A nanobody against Klebsiella aerogenes TolA

A lysine on an exposed strand marked this site on TolA, a cell envelope integrity protein from Klebsiella aerogenes: both CDR2 and CDR3 of the starting nanobody met there. CDR3 paired with that strand, backbone to backbone, and reached across the neighbouring helices. All structures and binding changes described here were predicted by computation, and none was observed experimentally.

Target sequence: MLLLFASLPSSKPSSRATYARQIMTAIRAKMPDSVEYPGQTCRIRLSLQRDGTVNSATVEKGDEELCNTVVAAFMQADIPAAPDDDAYQTFKNTSIDFKA

Starting nanobody: QVQLQESGGGLVQAGGSLRLSCAASGGTLSRYSVAWFRQAPGKAREFAAGIDLRRGSTDYEDSVKGRFTISRDNAKNTMYLQMNSLKPEDTAVYYCAAAPPDGFLSVSNDYLYDYWGKGTQVTVSS

A model of the two together, with the target as the first chain:
């Protein structure tokens, strides 16, 4: 019976989804609670080290006000280390889409 | 926990229409943000359309805006993708996906999605 649970695809959050939420939690801690950028979007190119250190967070496109807030949050965030290589490979150099 | 199954794919001539369905079991789809992603041969999987539960809005990739419509029937625990004016460039495996709602991340980020269907092939011939 336990082996059947291990064979079910998509039954558990992936390490990528889990790490994405950890990153989001870390940057939200460095943003204002009442961000008033309704409808604004920002795409950030993120480069992370395996230990969670931000190498760079640069705007690819988006609304200036939201993008400035998100970049500033990345520079201050306490991002935990990637839990495994799949999470690291996903976020070592990736685009992230924000919507306020 | 939540299991997703796509249906409705197939072969269609350019200019035609298809409606994809994504039936959910083991959980209530109306509690999730939901999306369709697609993967053409040799290309990365890309966002097509999504329902952002947190904001109560829908989002579309620019290349499908005006042609594709995402919808949800909560009574049937199913979401749909109506695809009109299909082009050969729309040929791909289409995946439905579901994620807990998030406040700051767009539904277009594929790494947010905990639950994925196995995909359905859509082939648009010229």

Residues are numbered sequentially along each chain, without an antibody scheme. Every swap was in the nanobody, and each variant was made from and compared with the working design, the best one up to that point.

The first variant combined Y111F and D114E in CDR3. Tyr111 lay against target Ala20 and Phe91, with a backbone hydrogen bond to Ala17, while Asp114 touched target Pro13 and formed a salt bridge with Arg21. The pair was predicted to be strongly beneficial and became the working design. Phe111 lost the backbone bond but added target Ile96 to its packing, and Glu114 retained only the salt bridge. A ring without a hydroxyl may suit this nonpolar patch, though the longer acid could also have helped.

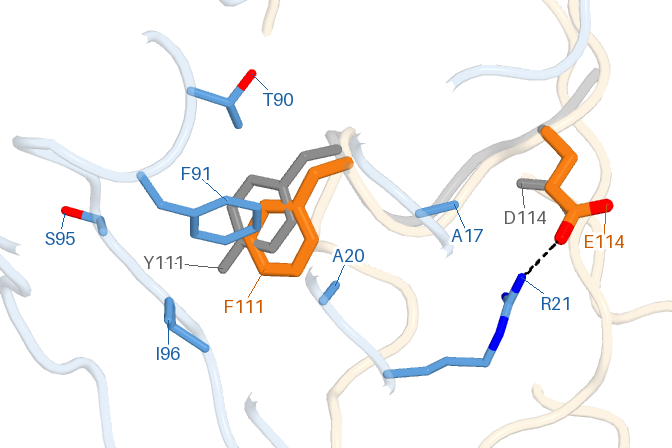
Y111F and D114E near target Ala20, Arg21, Phe91 and Ile96, with old side chains gray, new ones orange and target residues blue. Dashes in these pictures mark polar contacts in a single prediction; the description keeps to bonds found in a majority of the models.

D59N in CDR2 came with L105I in CDR3. Asp59 formed a salt bridge with target Lys99, and Leu105 rested on target Met24 and Phe98. The prediction was strongly deleterious. Asn59 only grazed the lysine, while Ile105 kept both partners. The lost charge or isoleucine's branching near the backbone may have been responsible.

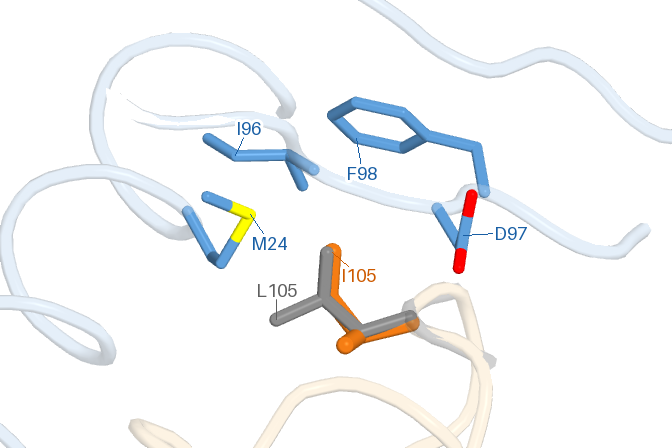
L105I beside target Met24 and Phe98.

F104V and F111L replaced two CDR3 rings. Phe104 contacted target Met31, Leu66 and Phe98 and paired with the backbone of Lys99; Phe111 covered target Ala20, Phe91 and Ile96. These swaps were predicted to be highly deleterious. No reliable pose emerged, perhaps because two hydrophobic anchors shrank at once.

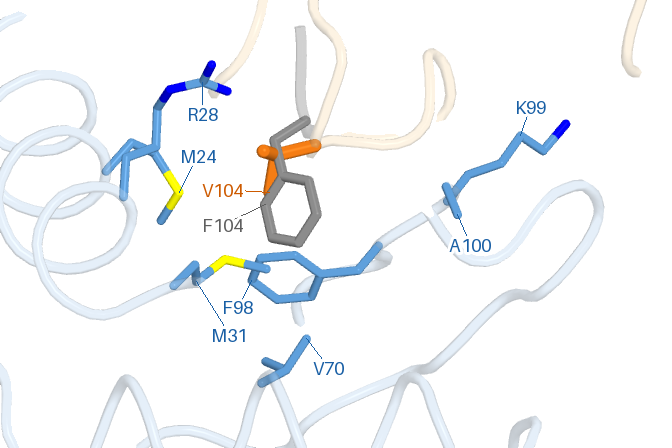
F104V among target Met24, Arg28, Met31 and Phe98.

D59S and F111H altered the acid paired with target Lys99 and the ring on target Ala20, Phe91 and Ile96. A large deleterious effect was predicted. Ser59 made a hydrogen bond in place of the salt bridge, and His111 touched only target Thr90 and Phe91. The smaller, more polar ring probably covered the patch poorly, although its effect was not isolated.

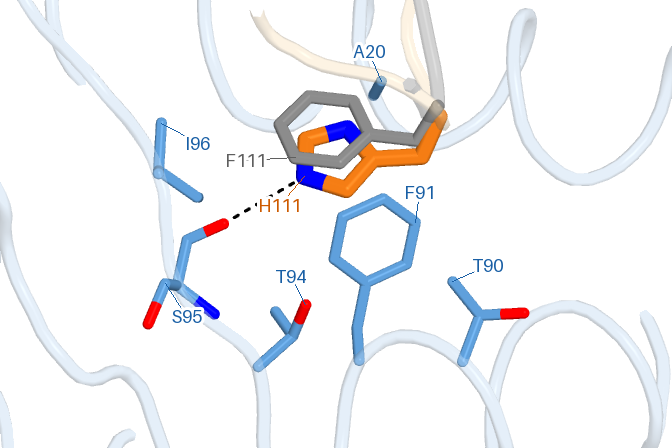
F111H near target Ala20, Thr90, Phe91 and Ile96.

N109V and D110L changed adjacent CDR3 residues. Asn109 lay against target Asp97 and hydrogen-bonded to its backbone, whereas Asp110 had no steady partner. This variant was predicted to be strongly deleterious. The pose shifted, Val109 kept the contact without the bond, and Leu110 found no lasting contact. Valine's side chain cannot hydrogen-bond, which may have loosened the hold on the strand.

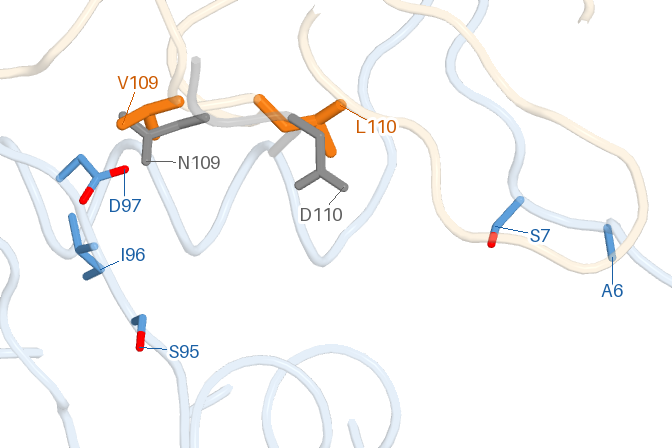
N109V and D110L with target Ser95, Ile96 and Asp97.

F104I and L105Q were tried where Phe104 met target Met31, Leu66 and Phe98, and Leu105 met target Met24 and Phe98. The computed effect was severely deleterious. In a shifted pose, Ile104 kept its backbone bond and touched target Ile27, Arg28 and Phe98, while Gln105 retained only target Met24. A differently branched side chain and a polar amide plausibly fitted this greasy surface less well.

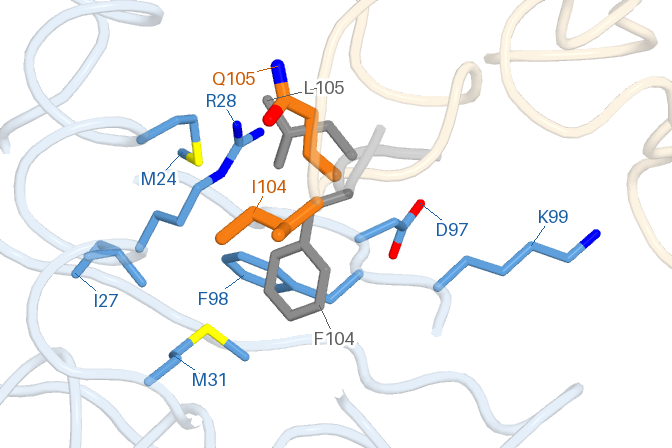
F104I and L105Q among target Met24, Ile27, Arg28 and Phe98.

G103S was paired with F104L. Gly103 in CDR3 only brushed target Lys99, and Phe104 sat against target Met31, Leu66 and Phe98. Predicted to be beneficial, both swaps entered the working design. Ser103 hydrogen-bonded to target Arg28, and Leu104 settled against target Arg28, Met31 and Phe98 with its backbone bond intact. Elsewhere, nanobody Asp110 gained a salt bridge to target Arg16, while nanobody Leu105 lost target Phe98. The new polar contacts may explain the gain, with leucine preserving enough packing.

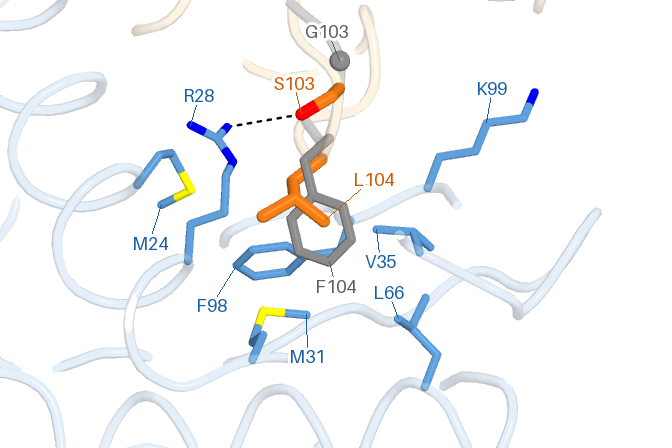
G103S and F104L near target Arg28, Met31 and Phe98.

L104A and N109D followed. Leu104 contacted target Arg28, Met31 and Phe98, and Asn109 bonded to the backbone of target Asp97. Together they were predicted to be strongly deleterious. Ala104 kept only its backbone bond, and Asp109 held its hydrogen bond but placed a negative charge beside the target's aspartate. Lost packing and repulsion were both likely costs.

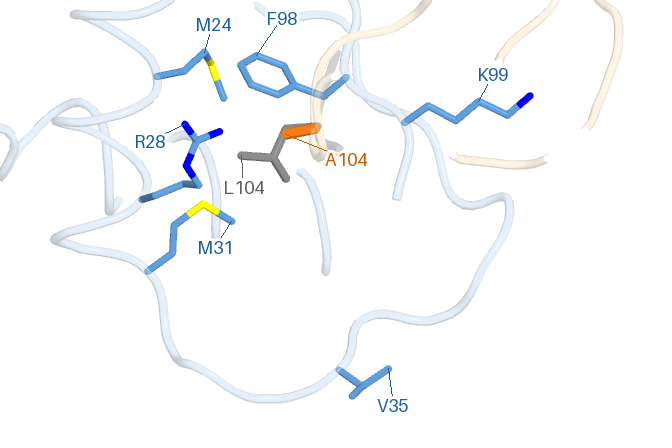
L104A facing target Arg28, Met31 and Phe98.

R55K in CDR2 accompanied the reversion F111Y. Arg55 lay along target Lys99 and bonded to the backbones of Lys99 and Ala100; Phe111 occupied the patch around target Phe91. The variant was predicted to be deleterious. Lys55 lost the bond to target Ala100. Tyr111 kept the ring's partners, adding target Arg16 and a backbone bond to Ala17. The contacts did not clearly explain the result, though partly burying a hydroxyl may have carried a cost.

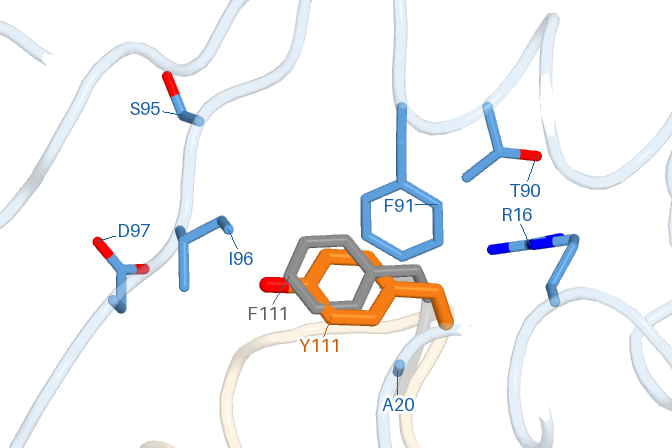
F111Y beside target Arg16, Ala20, Phe91 and Ile96.

S103R and F111L replaced the serine bonded to target Arg28 and the ring spanning target Ala20, Phe91 and Ile96. The predicted outcome was highly deleterious. Arg103 reached the backbone of target Asp33 but pressed against the like-charged Arg28, and Leu111 touched target Phe91 alone. Repulsion and thinner coverage could each have contributed.

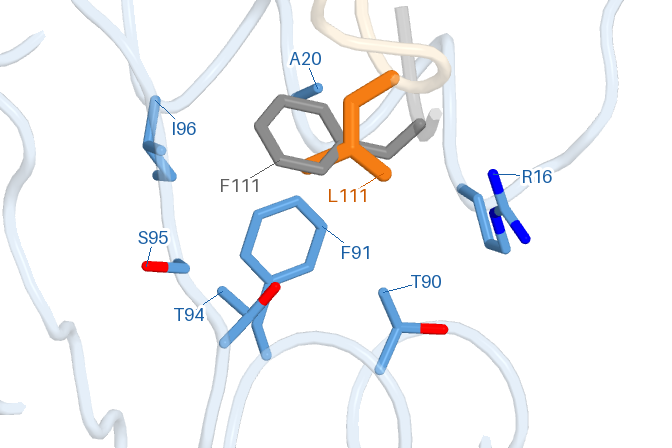
F111L near target Ala20, Phe91 and Ile96.

L104R and S106E fell in the strand-pairing stretch of CDR3. Leu104 leaned on target Arg28, Met31 and Phe98, while Ser106 touched target Asp97 and paired with its backbone. They were predicted to be strongly deleterious. Both backbone bonds survived, but Arg104 lost the leucine's packing, suggesting that a charged group suited this spot poorly. Glu106 reached target Lys99 while remaining beside the acidic Asp97.

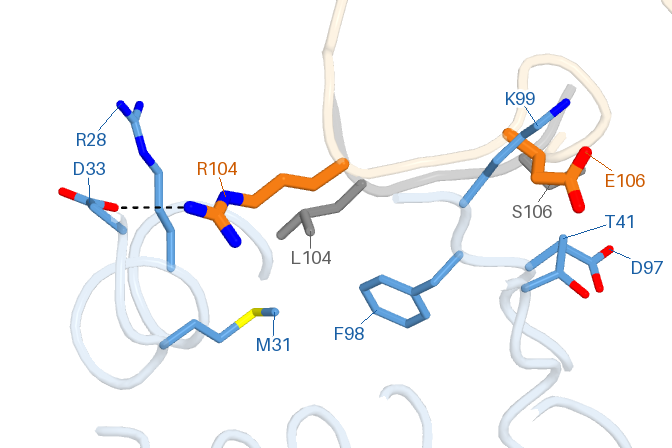
L104R and S106E with target Arg28, Met31, Asp97 and Lys99.

The reversion S103G was combined with L105K. Ser103 bonded to target Arg28, and Leu105 rested on target Met24. A strongly deleterious change was predicted. The pose moved, Gly103 had no steady contact, Lys105 lay against target Ala100, and nanobody Arg55 lost its hold on target Lys99. The methionine surface probably accommodated a charge badly, and the missing serine bond may have added to the cost.

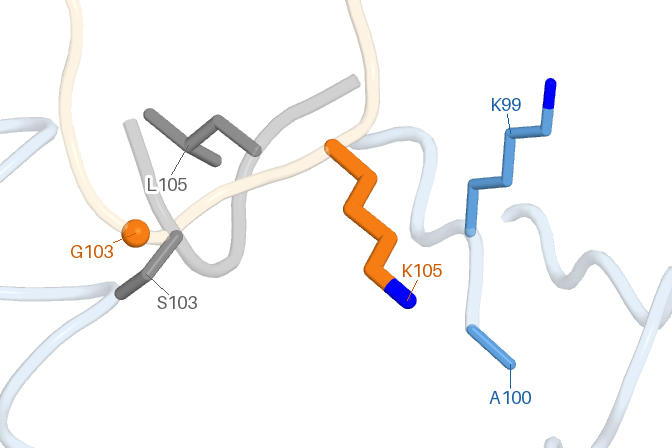
L105K and S103G near target Lys99 and Ala100, with the old binder laid onto the new pose.

R55S and S57G both lay in CDR2, where Arg55 bonded to the backbones of target Lys99 and Ala100, and Ser57 skimmed that lysine. The pair was predicted to be neutral and was not kept. Neither new residue held a steady contact, and nanobody Asp59 lost its salt bridge, while Leu104 and Leu105 gained target Met24 and Phe98, respectively. Either that packing compensated or these CDR2 contacts mattered little, which would point to the CDR3 swaps in the earlier Asp59 variants.

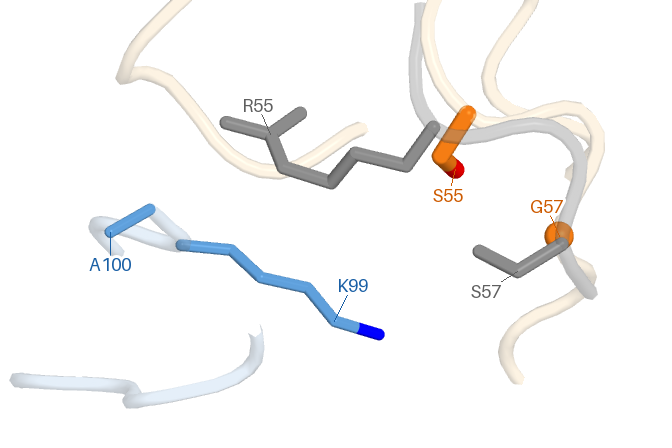
R55S and S57G beside target Lys99 and Ala100.

R54L in CDR2 and P100I in CDR3 changed two residues without steady target contacts. They were predicted to be beneficial and joined the working design. Leu54 still had no partner and Ile100 only grazed target Arg21, but nanobody Asp102 and Leu104 gained packing on target Met24, as did Leu105 on target Phe98. The effect was presumably indirect, perhaps through CDR3 settling differently without proline.

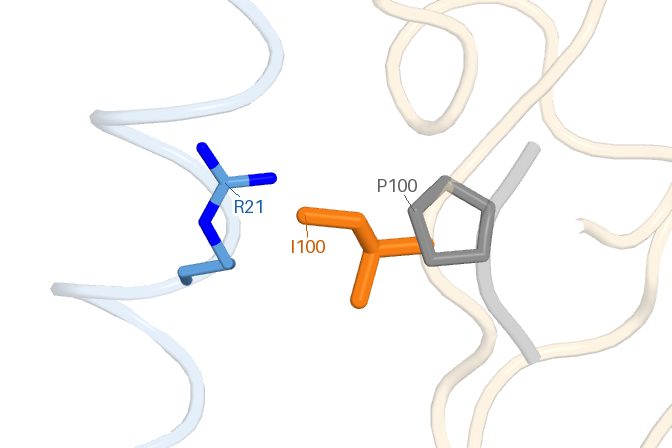
P100I near target Arg21.

R55D and E114F altered opposite ends of the interface: Arg55 bonded to the backbone of target Lys99, and Glu114 paired with target Arg21. The prediction was severely deleterious. The nanobody could not be placed with confidence, so the loss of the salt bridge remained only a possible cause.

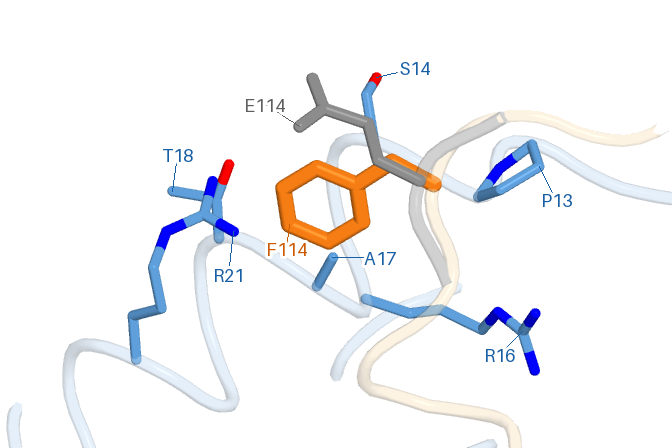
E114F near target Pro13, Ala17 and Arg21, with the variant laid onto the earlier design's pose.

R55W and Y113K replaced the arginine on target Lys99 and a CDR3 tyrosine in faint contact with target Arg16 and Ala17. This pair was predicted to be strongly deleterious. With no dependable pose, contacts offered no explanation, though a bulky ring or a positive charge near the target's arginines may have interfered.

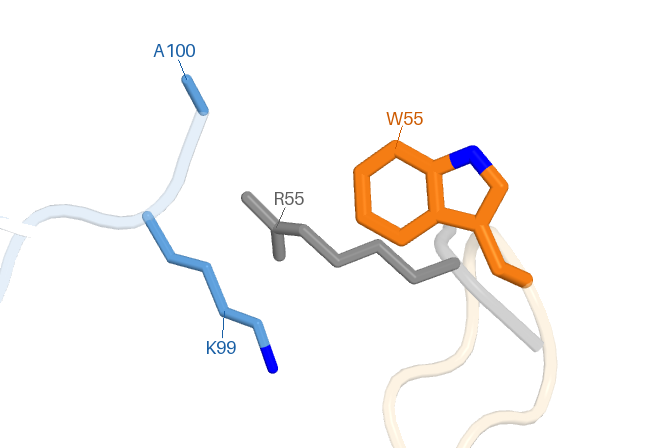
R55W near target Lys99 and Ala100, with the variant laid onto the earlier design's pose.

The best design overall carried R54L, P100I, G103S, F104L, Y111F and D114E. Together these were predicted to be strongly beneficial relative to the start, and the interface was modelled with confidence.

Final nanobody: QVQLQESGGGLVQAGGSLRLSCAASGGTLSRYSVAWFRQAPGKAREFAAGIDLLRGSTDYEDSVKGRFTISRDNAKNTMYLQMNSLKPEDTAVYYCAAAIPDSLLSVSNDFLYEYWGKGTQVTVSS

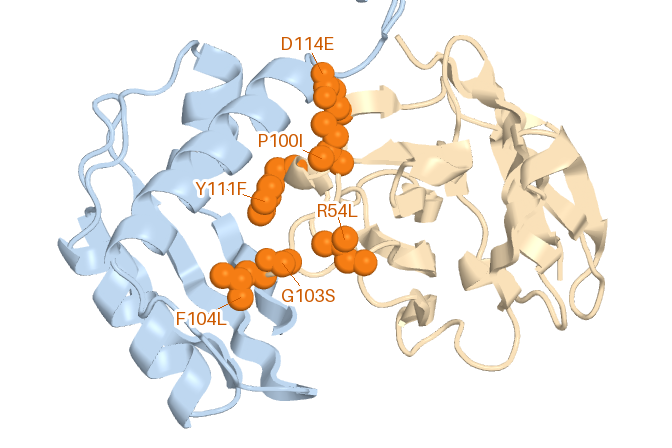
The whole final complex, with the target pale blue, the nanobody pale orange and side chains that differ from the start as orange spheres.

Because swaps came in pairs, preferences at single positions remained inferences. The predictions favored an interface carried by CDR3, with the backbones of nanobody residues 104 and 106 paired to target Lys99 and Asp97. They favored leucines at 104 and 105 over target Met24, Met31 and Phe98, and phenylalanine at 111 on target Ala20, Phe91 and Ile96. Around these anchors, the preferred design had neutral hydrogen-bonding groups at 103, 108 and 109, and acids at 102, 110 and 114 facing target Arg28, Arg16 and Arg21. CDR2 contacts appeared more dispensable, although variants with aspartate or tryptophan at 55 fared badly. The predictions argued against small or charged side chains at 104, polar ones at 105, beta-branching at either, smaller residues at 111, and like charges beside target Arg28 or Asp97.